Substitutions in an antibody Fv modelled against a Microbulbifer antirepressor domain protein

The starting design is an antibody Fv that sits against a largely helical patch of its target, an antirepressor protein C-terminal domain-containing protein from Microbulbifer. All structures and binding outcomes here are computed predictions, not measurements.

Target sequence, possibly a single domain of the protein: MKKEKLFTITQAARTLEMGRNNLLKLLRNSDLLHSREPIRNSPTKAAVQQGLLVAENAEYKRGPVKVPYINTKVTSKGMVWIRDLIEKSSISQAS

Starting design: VH: QVQLVQSGAEVKKPGASVKVSCKASGYTFTSKPMHWVRQAPGQGLEWMGYINPGSGSTKYNEKFRGKATMTSDTSASTAYMELSSLRSDDTAVYYCARRLNPLSPFLYWGQGTTVTVSS VL: DIVMTQSPSTLSASVGDRVTITCKASQDVGIFLAWYQQKPGKAPKLLISDASTLESGVPSRFSGSGSGTEFTLTISSLQPDDFATYFCQQYDESPDTFGQGTKLEIK

A model of the two together, with the target as the first chain:
Amino acid sequence: MKKEKLFTITQAARTLEMGRNNLLKLLRNSDLLHSREPIRNSPTKAAVQQGLLVAENAEYKRGPVKVPYINTKVTSKGMVWIRDLIEKSSISQAS
Amino acid sequence: QVQLVQSGAEVKKPGASVKVSCKASGYTFTSKPMHWVRQAPGQGLEWMGYINPGSGSTKYNEKFRGKATMTSDTSASTAYMELSSLRSDDTAVYYCARRLNPLSPFLYWGQGTTVTVSS
Amino acid sequence: DIVMTQSPSTLSASVGDRVTITCKASQDVGIFLAWYQQKPGKAPKLLISDASTLESGVPSRFSGSGSGTEFTLTISSLQPDDFATYFCQQYDESPDTFGQGTKLEIK
Repeated sequence: MKKEKLFTITQAARTLEMGRNNLLKLLRNSDLLHSREPIRNSPTKAAVQQGLLVAENAEYKRGPVKVPYINTKVTSKGMVWIRDLIEKSSISQAS
Repeated sequence: QVQLVQSGAEVKKPGASVKVSCKASGYTFTSKPMHWVRQAPGQGLEWMGYINPGSGSTKYNEKFRGKATMTSDTSASTAYMELSSLRSDDTAVYYCARRLNPLSPFLYWGQGTTVTVSS
Repeated sequence: DIVMTQSPSTLSASVGDRVTITCKASQDVGIFLAWYQQKPGKAPKLLISDASTLESGVPSRFSGSGSGTEFTLTISSLQPDDFATYFCQQYDESPDTFGQGTKLEIK
């Protein structure tokens, strides 16, 4: 079975040479990430259905307690989508 | 229209240095890194590194660290690559090249500069 | 460094033939693979980006496919203008690396 190449948000931001928080804001404004707690920054249904983002279940520890969260990953298609959106924005602003 | 125009062919003796130039036009020179790619006769392409003209920061392919030095002159919209201590196996065509965006291949290429190193 | 291996090294074909060139990466590069055409004395010309996206102005007889570690460039009906050397390139991970090239000779 072929394993899909996935990027963390940090990896995606670094690769695309943008700030991590700016990437998150771009994805929220594009309706690809949820904007509100408790699911803020998890992928929307649209993002998953379009194959742009993947929701991975994860946990972090707060003392002895495990706290579940969604670790958002970006697919290769998602990286291209973000790259191309950034290009459109740069062209629009330059005019 | 983006154009990359390189300096002319060079013939050098072993031990000499050469500085190849690449003049950019059709875009804001400081907005994109300038890359250098070499092609030895009858061989494939090798990425050598890039310079960010605005900041002057560089990244080198480790194979060419110490051999190549990349600089730029923002007032002339020109990138430079200097090769030091030339050897016969430095004989190649050297291209400047630019990506459209990060995570993209090279869309724009200079015409190439042939450097020939012979005794 | 990611090693890009092309096959074949040389390919002879006739006008009208369907031609396939392959490129294998030593590790998964996702879809971040390009194909270039280079004619003698000229700079490389970008044909395909993102494994399968045809660049503007490139004839539709060119197509690319693949992901991960195996990729192909196909010319559906070879034309005289297609005599050239073809290179693949990965841009997933620095340093960018290129295949050694495939020389396409027209019979």

Numbering is sequential along each chain; binder residues are marked VH or VL, and unmarked residues are the target's. In CDR-H3, VH Asn101 lies against Arg83 and Glu87, hydrogen bonding to the latter, and VH Pro102 rests on Leu16 and Glu17. VH Leu103 nestles among Thr15, Leu16 and Met79 and makes a backbone hydrogen bond with Arg83. In CDR-L1, VL Ile31 meets Ser76, and VL Phe32 meets Phe7 and Ser76. Salt bridges join VL Asp50 to Arg83 and VL Asp92 to Lys5, while framework residue VL Ser67 hydrogen bonds to Lys2. Each variant is made from and compared with the baseline, the best design so far.

VH L103I is a much poorer predicted binder. The leucine's contacts with Thr15, Leu16 and Met79 give way to a complex that cannot be modelled reliably. Isoleucine is similarly hydrophobic but branches nearer the backbone, which suggests that shape matters here.

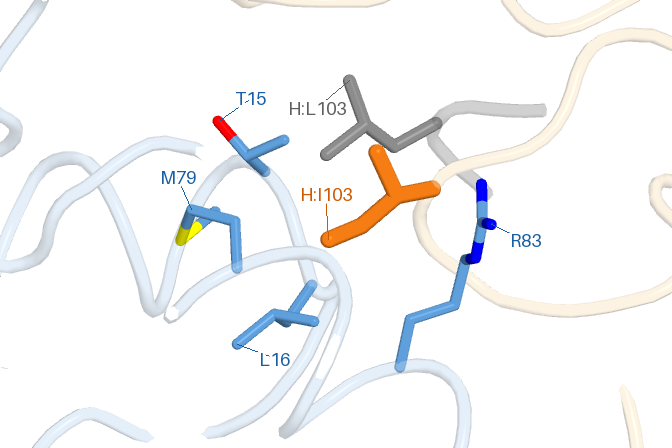
VH L103I beside Thr15, Leu16, Met79 and Arg83, with the old side chain gray, the new one orange and target residues blue. Only one of the repeated predictions is pictured each time, with dashes for its possible hydrogen bonds; the text counts only contacts that most of the models share.

VL D28Y, in CDR-L1, is expected to hurt. The aspartate only grazes Lys3 and Lys5, and the variant's placement is uncertain, so contacts explain little. A loose attraction between the acid and these lysines may be lost.

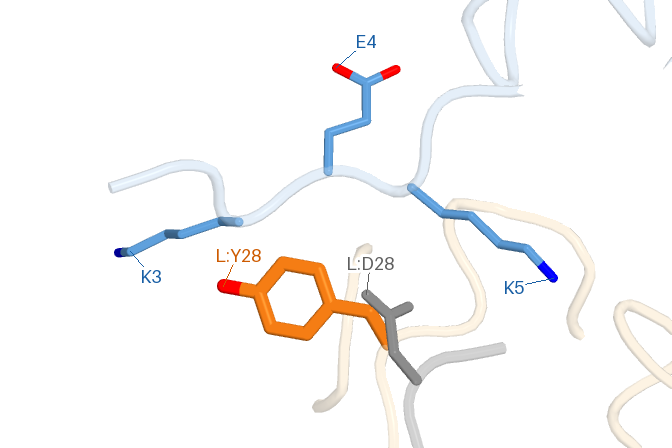
VL D28Y near Lys3, Glu4 and Lys5.

With VH P102D, the modelled interaction gets much weaker. Proline rests on Leu16 and Glu17, whereas the variant has no dependable binding geometry. A carboxylate would plausibly suit neither the nonpolar leucine nor the negative glutamate.

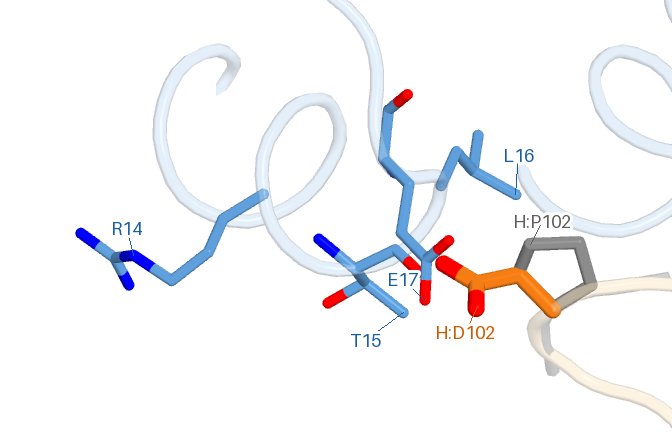
VH P102D overlaid on the baseline pose, with Arg14, Thr15, Leu16 and Glu17.

VH L103E brings a large predicted loss. Its contacts cannot be assigned, but glutamate in the leucine's place would have to shed water beside Leu16 and Met79, which offer nothing to offset its charge.

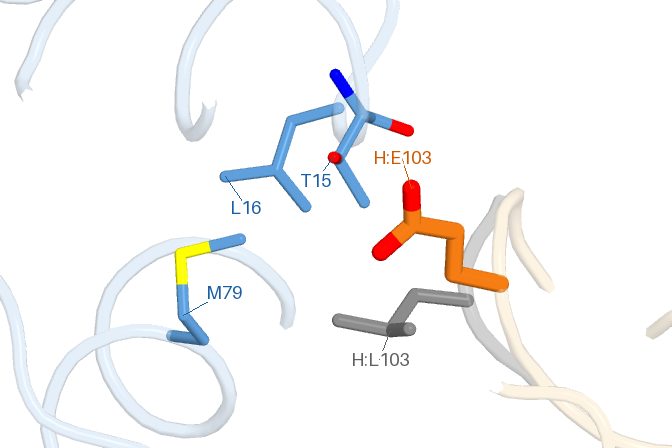
VH L103E overlaid on the baseline pose, with Thr15, Leu16 and Met79.

VL I31H makes a far poorer predicted binder. Isoleucine lies against Ser76, and with histidine the Fv has no clear position. The flat, more polar ring may fit this helix surface less well than an aliphatic side chain.

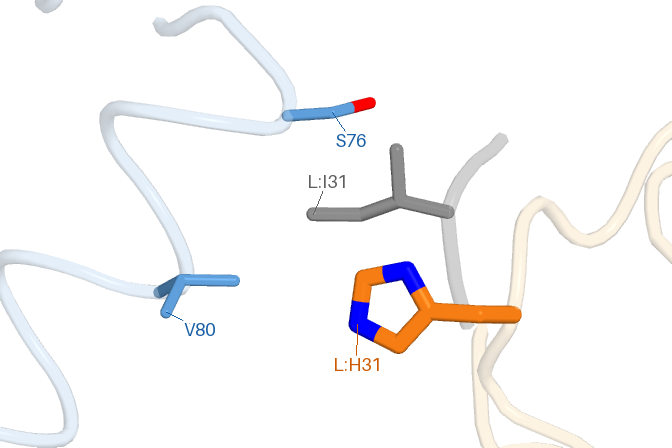
VL I31H beside Ser76 and Val80.

VL D50Q, in CDR-L2, is expected to hurt greatly. Glutamine can hydrogen bond but lacks the charge for the aspartate's salt bridge with Arg83. No trustworthy arrangement emerges, consistent with that charge pair anchoring the interface.

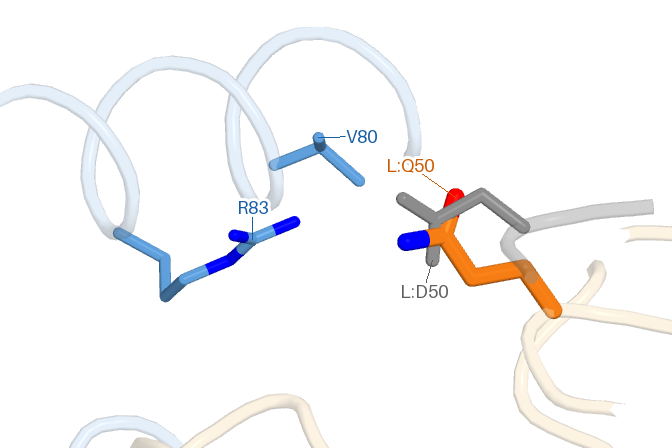
VL D50Q beside Val80 and Arg83.

VH L103Y weakens the modelled interaction sharply. Where the tyrosine would settle is unclear. Its long, rigid ring may be too bulky for the space that leucine occupies among Thr15, Leu16 and Met79.

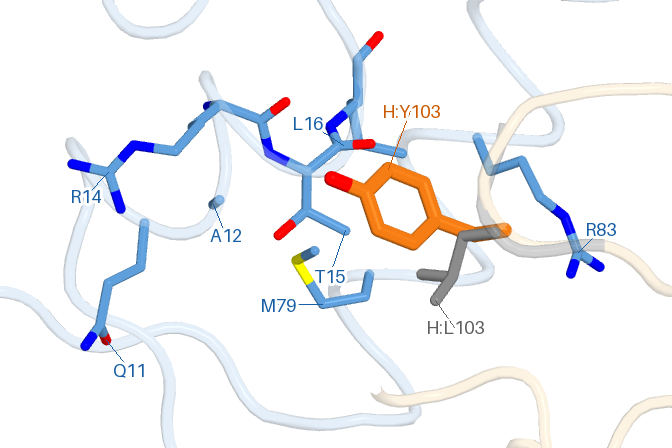
VH L103Y overlaid on the baseline pose, with target residues including Thr15, Leu16, Met79 and Arg83.

VL I31Y gives a large predicted loss. As with histidine, no well-defined contact replaces that between isoleucine and Ser76. The two results suggest that this position accommodates polar aromatic rings poorly.

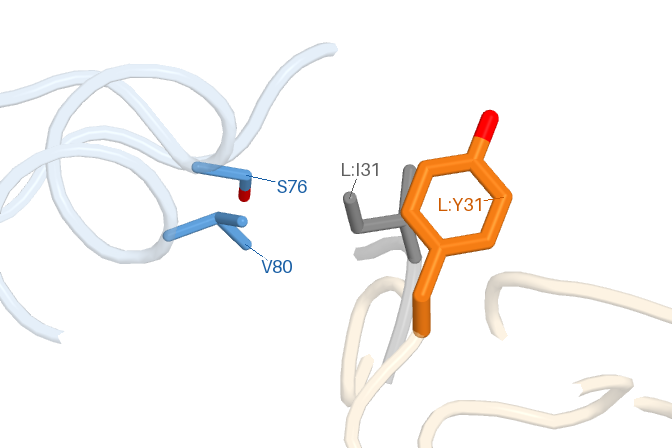
VL I31Y beside Ser76 and Val80.

VH L103G is a much poorer predicted binder. Glycine removes the side chain that meets Thr15, Leu16 and Met79, may loosen the loop, and leaves the binding mode unresolved. Taken with isoleucine, glutamate and tyrosine, it implies that the site depends on leucine's size, shape and nonpolar character together.

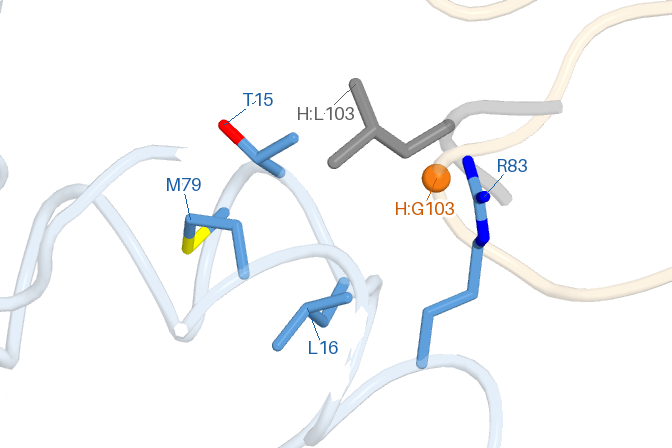
VH L103G with Thr15, Leu16, Met79 and Arg83.

VH N101Q is a better predicted binder and replaces the starting design as the baseline. Glutamine still lies against Arg83 and Glu87, but the hydrogen bond moves from Glu87 to Asp84. An extra methylene probably lets the neutral amide reach the helix more comfortably. The new bond does not persist in every related model, so it may be only part of the explanation.

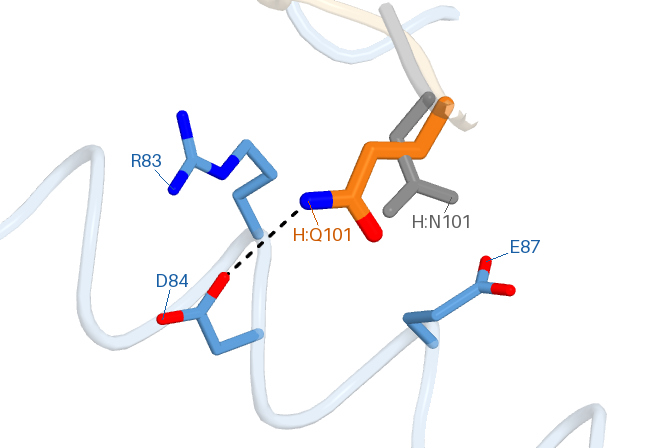
VH N101Q beside Arg83, Asp84 and Glu87.

With VH P102V, the modelled interaction gets stronger, and the substitution is carried forward. Valine keeps proline's contacts with Leu16 and Glu17, while neighbouring VH Leu103 now also leans against Arg83. Removing the proline ring may let the loop settle while keeping a small nonpolar group beside Leu16, which aspartate does not provide.

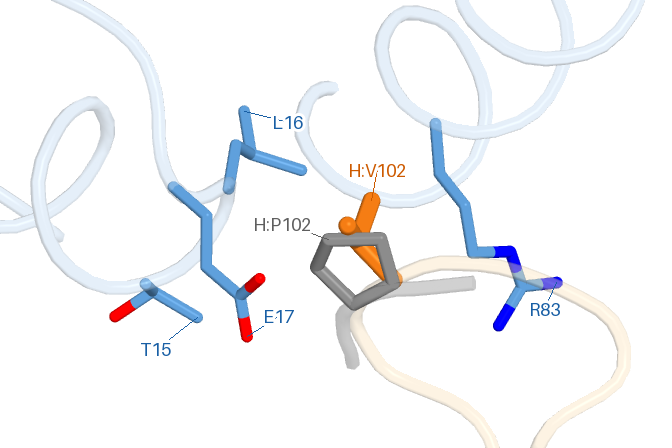
VH P102V with Thr15, Leu16, Glu17 and Arg83.

VH Q101R produces a large predicted loss. Arginine retains the contacts with Arg83 and Glu87 and forms a salt bridge with Asp84, but brings its positive charge close to Arg83. Two baseline interactions also disappear: a salt bridge from VH Lys32 to Glu87 and a backbone hydrogen bond between VL Asp28 and Lys5. Repulsion and these losses appear to outweigh the new charge pair, and glutamine stays.

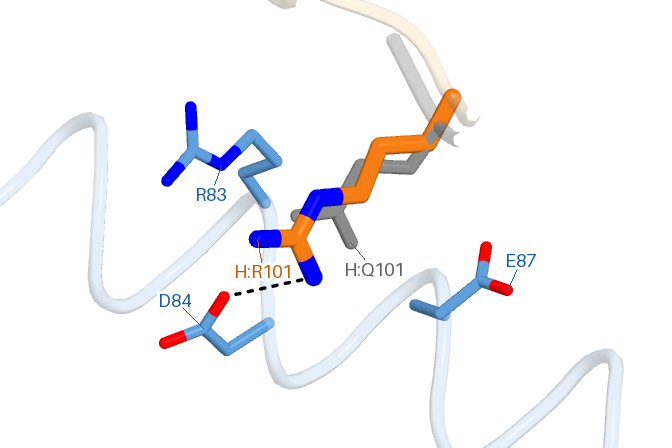
VH Q101R beside Arg83, Asp84 and Glu87.

VH T28A leaves predicted binding essentially unchanged and is not kept. Neither threonine nor alanine at this CDR-H1 position engages the target consistently, which probably explains the indifference. VL Phe32 picks up a contact with Met79, without evident benefit.

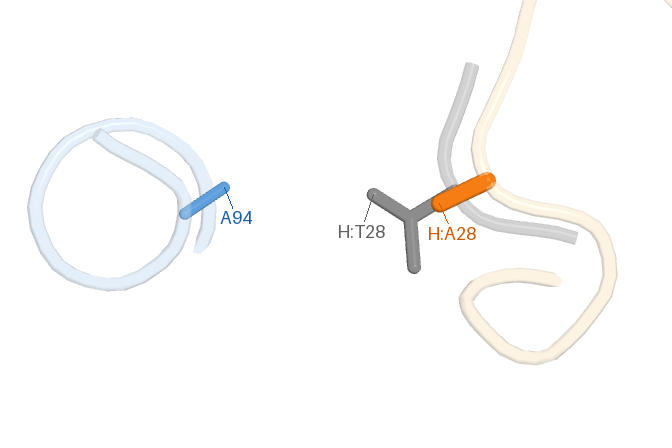
VH T28A, shown with target Ala94.

VL G30S is expected to help and joins the baseline. Glycine at this CDR-L1 position only brushes Lys5 and Ser76, whereas serine hydrogen bonds to Ser76. Nearby, VL Phe32 trades its contact with Ser76 for one with Met79. The small hydroxyl seems to give Ser76 a polar partner while the aromatic ring finds a more hydrophobic one.

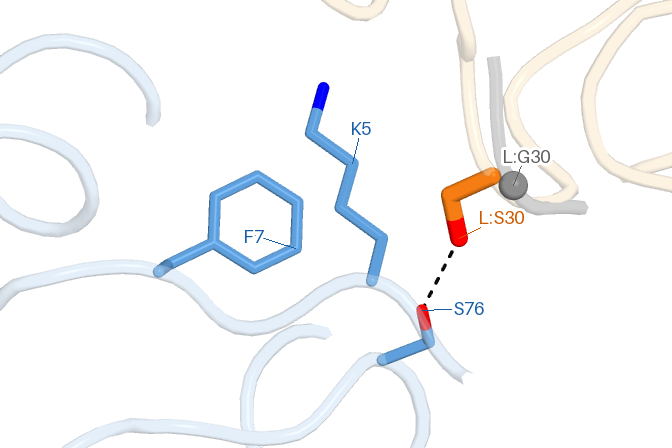
VL G30S with Lys5, Phe7 and Ser76.

VL D92I, in CDR-L3, makes little difference to the modelled interaction, so the baseline stands. The salt bridge with Lys5 gives way to nonpolar contact with Lys5 and Phe7, and VL Asp28 loses its backbone hydrogen bond with Lys5. The added packing may roughly repay the lost polar interactions.

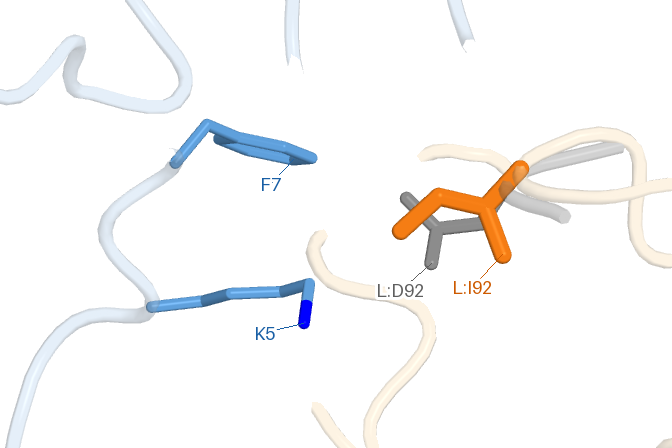
VL D92I beside Lys5 and Phe7.

VL D92L is neither a predicted gain nor a loss, and aspartate is retained. Leucine likewise exchanges the salt bridge for contact with Lys5 and Phe7. Elsewhere, VH Gln101 regains its hydrogen bond to Asp84, VL Asp28 loses its bond with Lys5, and VL Phe32 leaves Met79. These changes apparently cancel.

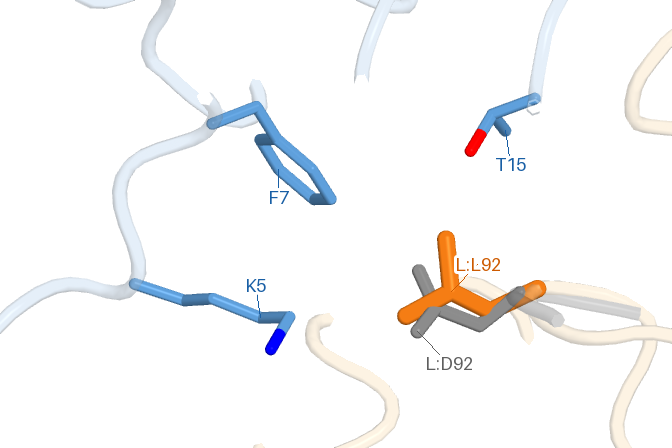
VL D92L with Lys5, Phe7 and Thr15.

The best design overall combines VH N101Q, VH P102V and VL G30S. It is a far better predicted binder than the starting design, and its interface is modelled with confidence.

Final design: VH: QVQLVQSGAEVKKPGASVKVSCKASGYTFTSKPMHWVRQAPGQGLEWMGYINPGSGSTKYNEKFRGKATMTSDTSASTAYMELSSLRSDDTAVYYCARRLQVLSPFLYWGQGTTVTVSS VL: DIVMTQSPSTLSASVGDRVTITCKASQDVSIFLAWYQQKPGKAPKLLISDASTLESGVPSRFSGSGSGTEFTLTISSLQPDDFATYFCQQYDESPDTFGQGTKLEIK

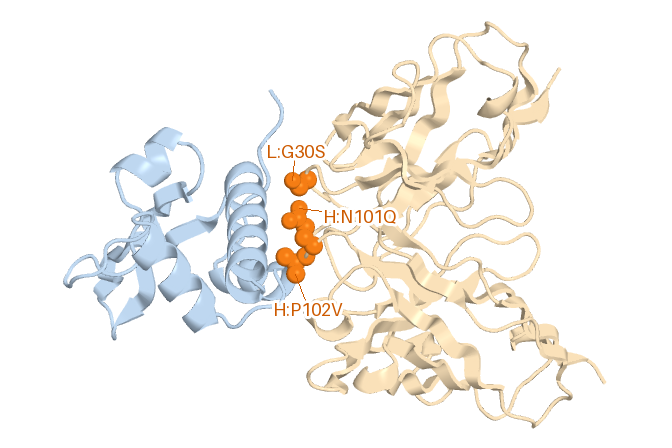
The whole final complex, with the target pale blue, the binder pale orange and side chains that differ from the start as orange spheres.

Against this target, the predictions favor an interface built around Arg83 and the nonpolar surface of Leu16 and Met79. In CDR-H3, that means leucine at VH 103, a small hydrophobic valine at VH 102 and the long neutral amide of glutamine at VH 101. Around them, the favored design pairs VL Asp50 with Arg83 and VH Lys32 with Glu87, offers Ser76 a small hydroxyl from VL 30, keeps isoleucine at VL 31, and sets VL Phe32 against Phe7, Met79 and Val80. Aspartate is preferred to tyrosine at VL 28, whereas VL 92 accepts either an acid or a branched aliphatic side chain. The predictions argue against positive charge at VH 101, acids at VH 102 or 103, reshaping or resizing VH Leu103, polar rings at VL 31, and neutralizing VL Asp50.